# A nanobody against a YdhG-like protein, side chain by side chain

Our target was a YdhG-like domain-containing protein from Actinomycetota, with this sequence: MQAYIAAMPDWKSGVGRRLDALIERTVPGVRKAVKWNSPLYGGEGEGWFLGIHCFKRYVKLAFFRGTSLDPMPPGESRSNDTRYFHIHEGDDLDERQLADWVRQASQLPGERM

The binder was a nanobody, and it started out as: QVQLVESGGGLVQAGGSLRLSCAASGRTDSIEVMGWFRQAPGKEREFVAAILLDDGSTYYADSVKGRFTISRDNAKNTVYLQMNSLKPEDTAVYYCAANDDHLGFWIVGGQNYWGQGTQVTVSS

Computed backbone of the complex, before any changes:
């Protein structure tokens, strides 16, 4: 995880460090993995509740049970319960909202991958 | 909506090679990942290979690493699976799969689109 975050390009490494720290303090003992070029976070058990993927112009957060979050993250998926949140360079991160989504997502059944 | 059509399956001797193709048509501009799964008789469907369409990163099941190569042709919205050094254990129906979300592709049952499958038979 930490080696991957440090290797994230440009401004995204800084966002990755902030997100990782936020997730870890919100969900003590959170499981972490890097799979398919993406950080993954899971609660207890084998499932995952959050994924992160770096695109050229933004970092995408995927909440795999996003339709069960309140408020629902704004980025829609076509055909499943996943909802997205996009972070662009220079965005002012609402860490209170992000932490609340992480907390809620961590309490839901994870997605097997 | 997206349609996936596989081709290139067939019968081959052990140690031989085959090249599978998967052509995507329809609203393909939103697809983030394409790949291959396979299912042998009496077994569960298993992951074979995938390619991310944003950066070209590739992923392989351990059982096929070094023997199979996934590639893409962006101009034709087509991915290929070059299968070398084939073994009888590679005998299966091979399915092309795609997803409009990279991470959703890896969720069990989360793939948006499937092809109809192409049979690969490797004789001893």
């Amino acid at each position: 995880m930490q080696a991957y975050i440090a290797a994230m390009p440009d401004w995204k490494s800084g966002v990755g460090r902030r997100l990782d720290a936020l997730i870890e303090r919100t969900v003590p003992g959170v499981r972490k993995a890097v799979k398919w070029n993406s950080p993954l976070y899971g609660g207890e058990g084998e499932g995952w509740f959050l994924g992160i993927h770096c695109f050229k112009r933004y970092v995408k957060l995927a909440f795999f049970r996003g339709t069960s979050l309140d408020p629902m993250p704004p980025g829609e998926s076509r055909s499943n319960d996943t909802r997205y949140f996009h972070i662009h360079e220079g965005d002012d991160l609402d860490e209170r909202q992000l932490a609340d989504w992480v907390r809620q997502a961590s309490q839901l059944p994870g997605e097997r991958m | 909506q997206v349609q996936l059509v596989e081709s290139g399956g067939g019968l081959v001797q052990a140690g031989g090679s085959l090249r599978l193709s998967c052509a995507a048509s329809g609203r393909t501009d939103s697809i983030e990942v394409m790949g291959w799964f396979r299912q042998a008789p009496g077994k569960e469907r298993e992951f074979v290979a995938a390619i991310l369409l944003d950066d070209g990163s590739t992923y392989y099941a351990d059982s096929v690493k070094g023997r199979f190569t996934i590639s893409r042709d962006n101009a034709k919205n087509t991915v290929y699976l070059q299968m070398n050094s084939l073994k009888p254990e590679d005998t299966a129906v091979y399915y092309c799969a795609a997803n409009d979300d990279h991470l959703g592709f890896w969720i069990v049952g989360g793939q948006n689109y499937w092809g109809q499958g192409t049979q690969v038979t490797v004789s001893s």

Residues are numbered sequentially along each chain, without an antibody numbering scheme. Every structure and every effect on binding here came from computational prediction, and none was measured.

The site was built around the target's strands, which presented S38, L40, G51, I52, H53, C54, K60, A62 and Y84. Its loops added aromatic and sulfur-containing side chains, such as W36, F55, F64 and M113, and polar or charged ones, such as N37, K56, R78, S79, E111 and R112.

The starting nanobody used all three of its binding loops. CDR1 reached the target's F55, K60 and R78, while CDR2 met W36, N37, H53 and F55. CDR3 lay across the strands and extended to the loops around them. Each variant was made from the best design so far, which we will call the template, and was compared with it.

## The strand surface and the region around K60

We begin in the binder's CDR3 with L103→N, which ranked worse than the template. The leucine had rested against the target's S38, G51 and F64. Glycine has no side chain, so it can leave room on a strand for a partner's nonpolar group. Asparagine is close to leucine in size, but its amide needs hydrogen bonds when buried, and that probably made it a poor match. The variant could not be placed reliably, so this reading rests on the old contacts.

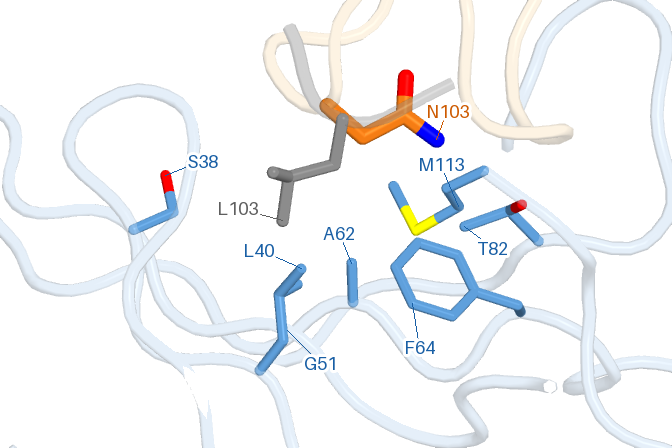
L103→N laid onto the template's pose, with the old side chain in gray, the new one in orange, and target residues including S38, G51 and F64 in blue. The close-ups each come from a single predicted structure, whose polar contacts are dashed; the discussion ignores those that don't recur across predictions.

In CDR1, E32→P was computed to be unfavorable. The glutamate had leaned on the target's F55 and formed a salt bridge with K60. No dependable pose emerged for the variant, but proline cannot pair with a lysine, and it also restricts the backbone. Either property may have mattered.

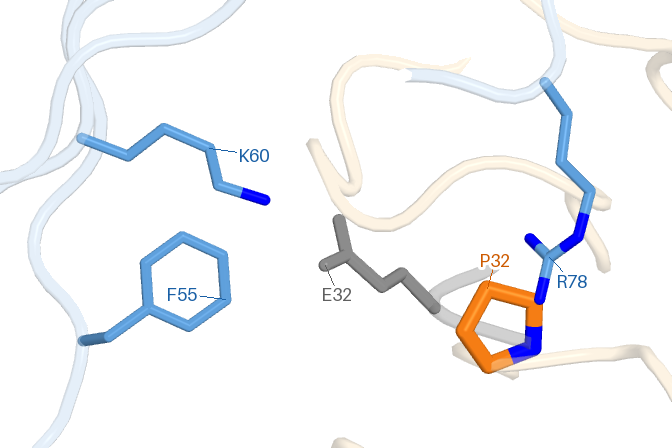
E32→P, with the target's F55, K60 and R78.

## CDR3 and the patch around F64 and M113

With I107→F, back in CDR3, predicted binding was weaker. The isoleucine had nestled among the target's F64, E111 and M113. Phenylalanine kept the position nonpolar but replaced a compact, branched group with a broad ring. Its placement was uncertain, though the result suggested that shape mattered here along with hydrophobicity.

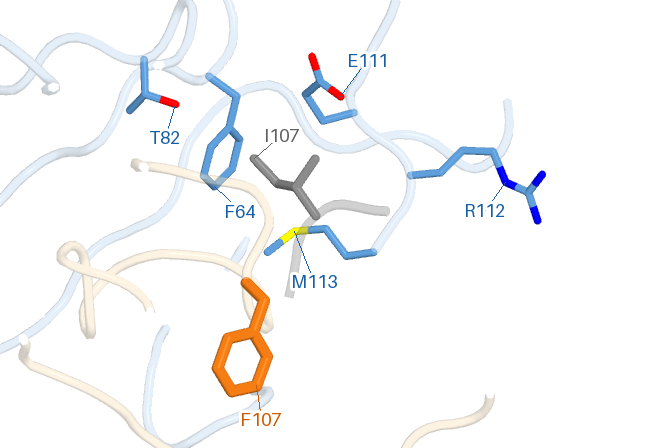
I107→F superimposed on the template's pose, beside the target's F64, E111 and M113.

The double change I107→P + Y113→R was predicted to destabilize the complex. The binder's Y113, at the end of CDR3, had only grazed the target's R78. Proline may have distorted the loop at the F64 patch, and arginine may have brought like charges together. With two changes and no trustworthy pose, we could not separate those possibilities.

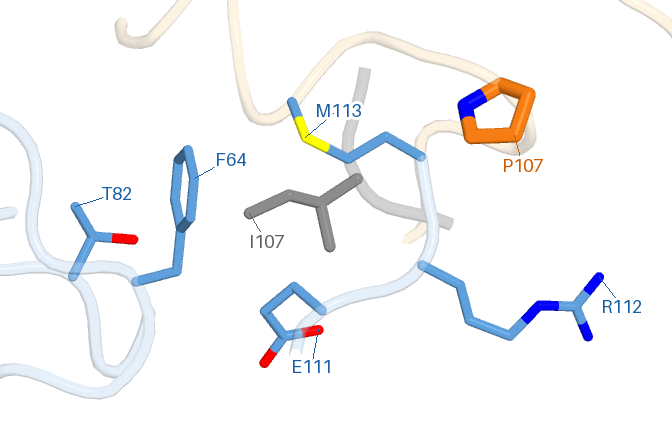
I107→P laid onto the template's pose, near the target's F64, E111 and M113.

For I107→V, predicted affinity was essentially unchanged, and the template kept its isoleucine. Valine is one carbon smaller and branches at the same point. It plausibly offered F64 and M113 a similar surface, although the modelled pose was too uncertain to confirm that.

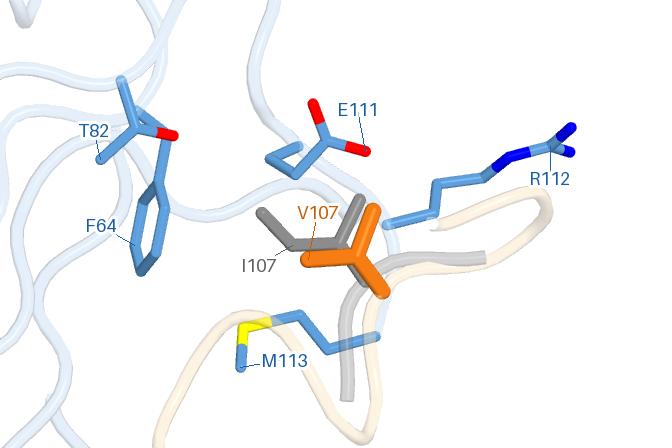
I107→V, with the target's F64, T82, E111 and M113.

Next came R27→Y + I107→D, and predicted affinity decreased. The binder's R27, in CDR1, had made no consistent contact with the target. Aspartate at 107 would have put a negative charge next to E111 and against nonpolar side chains, which made it the likelier cause. That remained an inference, since the changes came together and the variant had no well-defined pose.

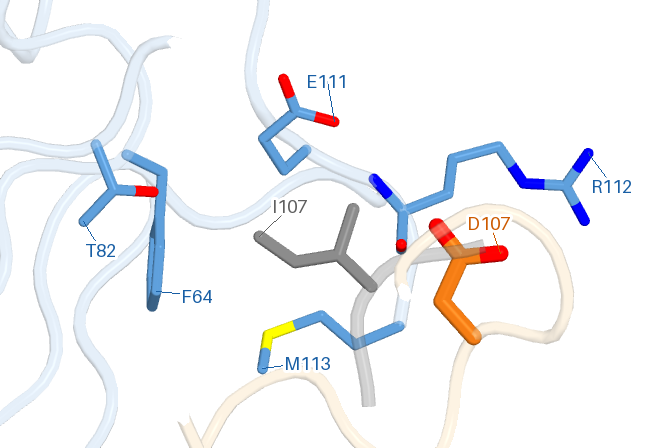
I107→D overlaid on the template's pose, among the target's F64, E111, R112 and M113.

## CDR3 from Y84 to W36

D101→Y + V108→L, both in CDR3, ranked worse. The aspartate had lain against the target's Y84 and hydrogen-bonded to it, whereas the valine had merely brushed R112. A bulky tyrosine may have been unable to reproduce that short polar contact. The new contacts could not be established, however, and the leucine may have contributed.

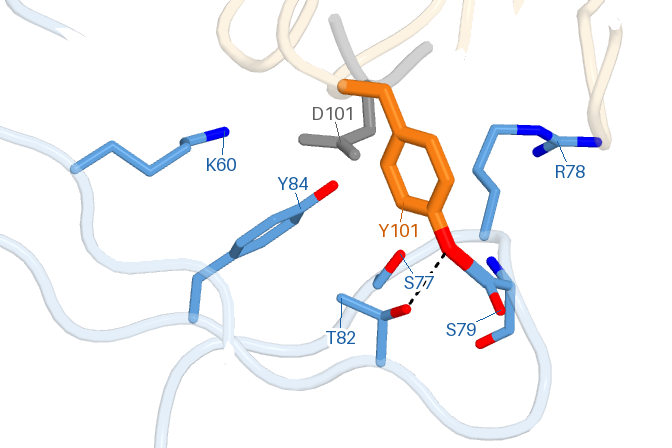
D101→Y, with the target's K60, R78 and Y84.

Predicted binding was weaker for W106→F + V108→D. In the template, the CDR3 tryptophan had touched both W36 and M113 of the target, and V108 had sat at the fringe near R112. This variant shrank an aromatic ring and turned a nonpolar side chain into an acid. It gave no reliable pose, so by itself it could not tell us which change was responsible.

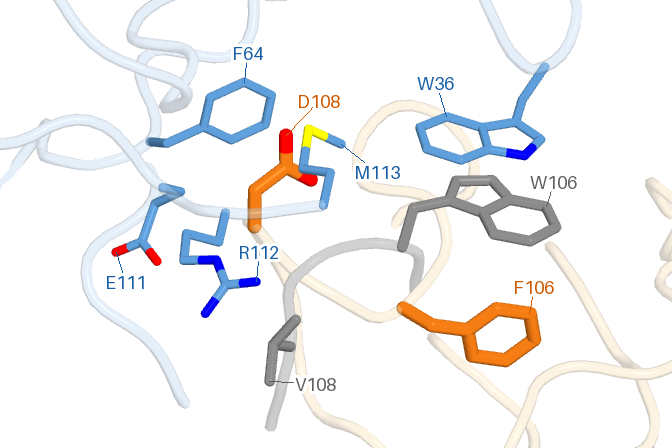
W106→F + V108→D laid onto the template's pose, with the target's W36, R112 and M113.

W106→F alone was computed to be favorable, and it became the new template. Phenylalanine stayed against the target's W36 but gave up M113, which the binder's L103 now reached. A hydrogen bond from the binder's N112 to the target's S79 was lost. Perhaps the smaller ring let the loop settle more comfortably while preserving the aromatic contact.

This also pointed to V108→D as the liability in the previous pair. An acid had evidently not suited that position, even with the target's R112 nearby.

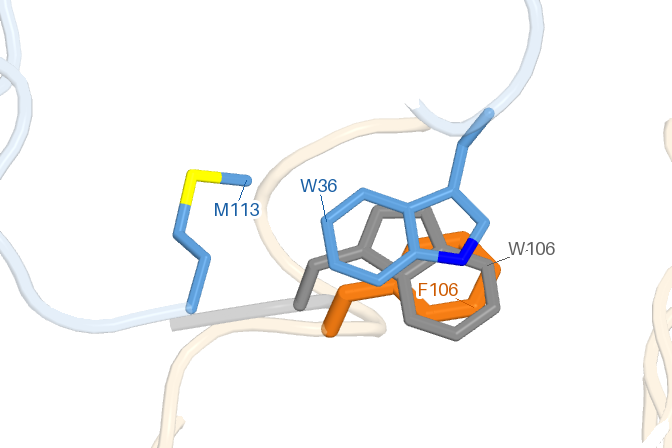
W106→F, with the target's W36 and M113.

On the template carrying F106, I107→R was predicted to destabilize the complex. Here the isoleucine had rested against the target's E111, so a positive charge might have seemed a natural partner. But the variant could not be positioned with confidence, leaving no evidence of a salt bridge. A long, flexible, charged side chain was probably a poor substitute for a compact nonpolar one.

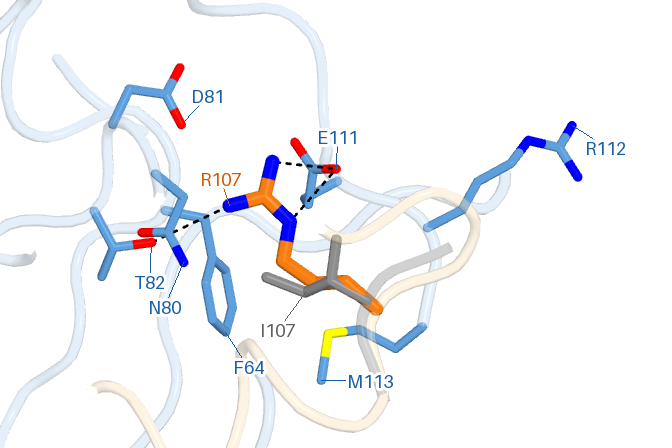
I107→R, with target residues including F64, D81, E111 and M113.

H102→W + G109→N, both in CDR3, ranked far better, and the two changes were carried forward into the template. The histidine had contacted the target's H53 through packing and a hydrogen bond. Tryptophan still lay against H53, but it also reached W36 and hydrogen-bonded to its backbone. An indole suits that arrangement because it combines a wide aromatic face with an NH donor.

The binder's CDR2 gained contacts too. L52 met the target's F55, D54 formed a hydrogen bond to the backbone of K56, and the backbone of T58 formed one to N37. Position 109 had no persistent target contact before or after. Tryptophan was therefore the more plausible source of the gain, but no variant isolated it, and asparagine could have influenced the loop's shape.

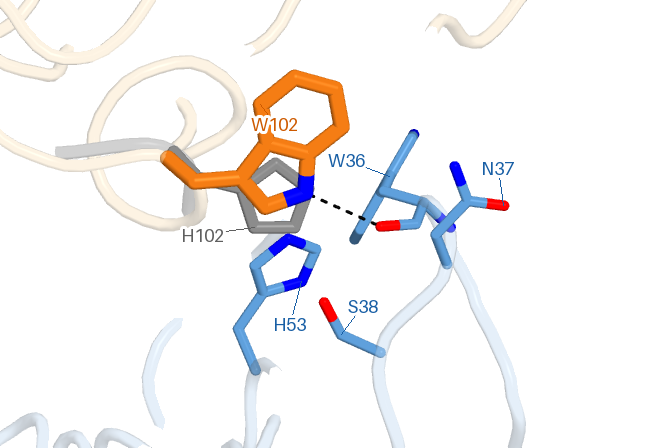
H102→W, with the target's W36, N37, S38 and H53.

## CDR2 and the target's strands

With Y59→K + L103→M, predicted affinity decreased sharply. In CDR2, lysine still touched the target's W36, as tyrosine had, but without an aromatic ring. In CDR3, methionine kept S38, G51 and F64, lost L40 and M113, and picked up I52, H53 and A62. Notice that reaching new residues did not ensure a better result. The loss of the ring, the loss of leucine's branched shape, or both could have been the cause.

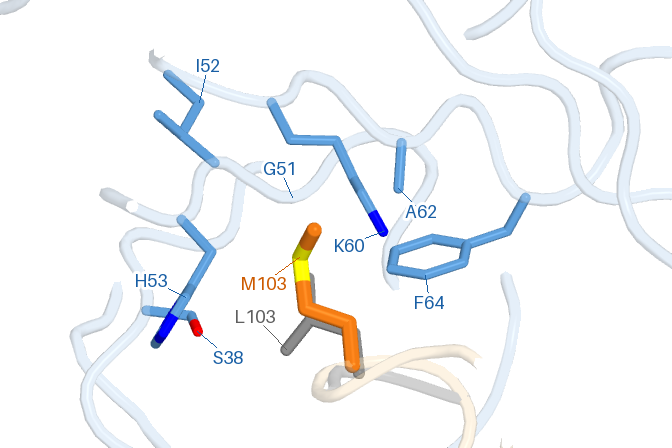
L103→M, with the target's S38, G51, I52, H53, A62 and F64.

D54→W + D101→V was computed to be strongly unfavorable. The binder's D54, in CDR2, had touched F55 and K56 and was tied to K56 by hydrogen bonds involving the backbones. Tryptophan retained only F55. In this template, D101 had a salt bridge to the target's K60 as well as its hydrogen bond to Y84, and valine offered only packing against T82 and Y84.

The whole binder shifted. Its D29 gained a salt bridge to the target's R78, and S30 settled against that residue too. Meanwhile, E32 left F55, and the hydrogen bonds from T58 to N37 and from W102 to W36 disappeared. The new contacts apparently could not make up for the lost polar network.

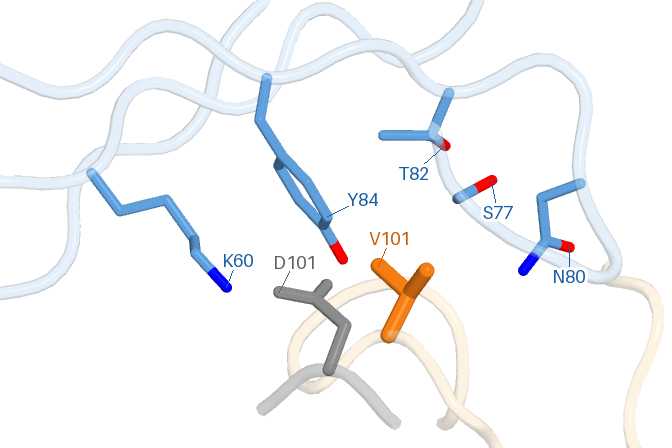
D101→V from the double variant, with the target's K60, T82 and Y84.

Y59→F ranked about the same as the template, so tyrosine stayed. Phenylalanine preserved the contact between CDR2 and the target's W36, and also touched N37. The hydroxyl thus seemed dispensable in this template. That was consistent with the ring being the useful part, although it did not prove that lysine had caused the earlier drop.

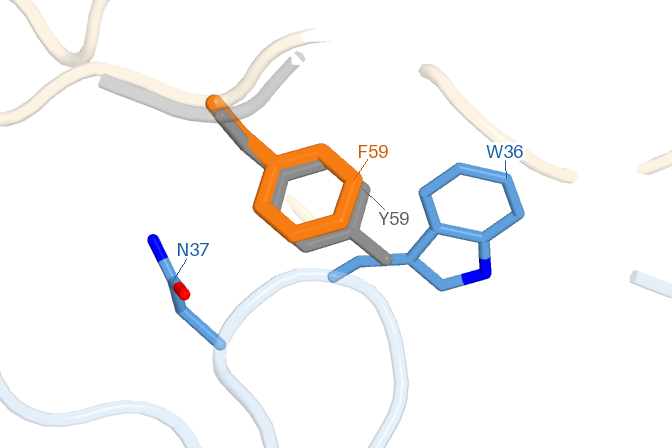
Y59→F, beside the target's W36 and N37.

## Around the charged residues K60 and E111

Predicted binding was far weaker with E32→F. The new ring in CDR1 still met the target's F55, but the salt bridge to K60 was gone. In CDR2, L52 and D54 both lost touch with F55, and D54 lost its hydrogen bond to the backbone of K56. Since proline had also been unfavorable here, the simplest inference was that the negative charge mattered. The ring may additionally have crowded its neighbors away from F55.

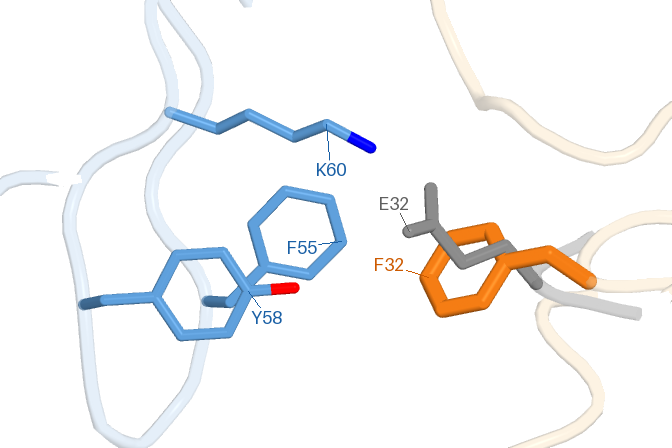
E32→F, with the target's F55, Y58 and K60.

In CDR3, I107→N + V108→E ranked worse. Asparagine hydrogen-bonded to the target's E111 and stayed against M113, but it lost the isoleucine's contact with F64. Glutamate kept the valine's backbone-to-backbone hydrogen bond and packing with R112, while losing M113. The binder's N109 also gained a hydrogen bond to E111. Exposed hydrogen bonds compete with water, and these probably did not repay the lost nonpolar packing. How the cost divided between the two changes was unresolved.

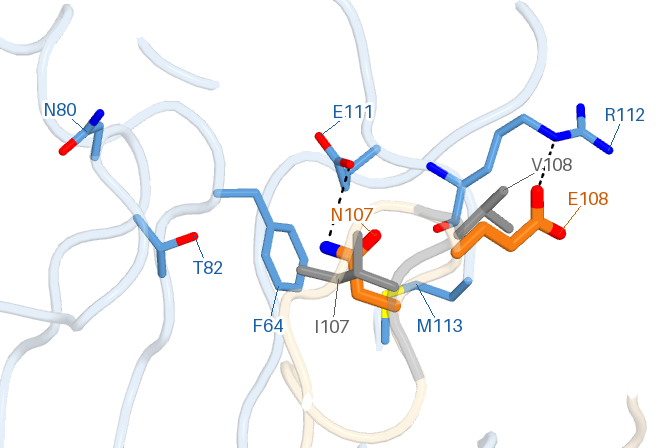
I107→N + V108→E, with the target's F64, E111, R112 and M113.

D101→V on its own was predicted to destabilize the complex greatly. Where aspartate had linked CDR3 to the target's K60 and Y84, valine only skimmed S77 and Y84. The pose moved, and the backbone of the binder's T58 lost its hydrogen bond to N37. This change was therefore sufficient for a large loss without D54→W, whose own effect remained unknown. The carboxylate probably helped to hold the whole nanobody in register.

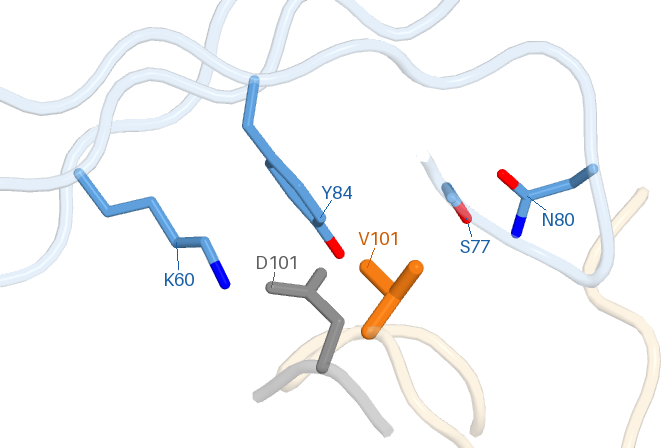
D101→V as a single change, with the target's K60, S77, N80 and Y84.

## The whole interface

The best design overall carried H102→W + W106→F + G109→N, all in CDR3. It ranked far better than the starting nanobody, and its interface was predicted with confidence.

Its sequence was: QVQLVESGGGLVQAGGSLRLSCAASGRTDSIEVMGWFRQAPGKEREFVAAILLDDGSTYYADSVKGRFTISRDNAKNTVYLQMNSLKPEDTAVYYCAANDDWLGFFIVNGQNYWGQGTQVTVSS

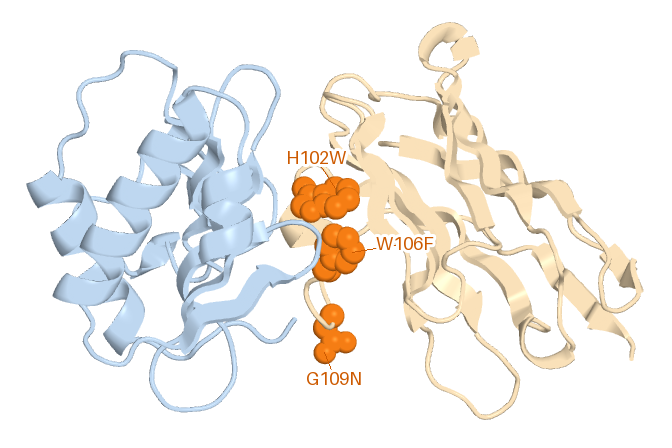
The final complex, with the target in pale blue, the binder in pale orange, and the side chains that differ from the start as orange spheres.

So what did this target want from a binder? The predictions favored acids at binder positions 32 and 101, both paired with the target's K60, with D101 also hydrogen-bonded to Y84. Every variant that removed either acid ranked worse. The binder's D100 paired with R78, and L52 and D54 held the loop carrying F55 and K56, although none of these was changed alone.

Around the target's W36, the predictions favored aromatic rings of particular sizes. These were tryptophan at 102, which arrived together with N109, phenylalanine in preference to tryptophan at 106, and either tyrosine or phenylalanine at 59. Over the strands and the patch around F64 and M113, they favored branched nonpolar side chains: leucine at 103, isoleucine or valine at 107, and valine at 108.

The things to avoid, on this computed evidence, were asparagine at 103, a bulky side chain at 107 and probably a polar one too, an acid at 108, and any trade of the carboxylates facing K60 for nonpolar side chains.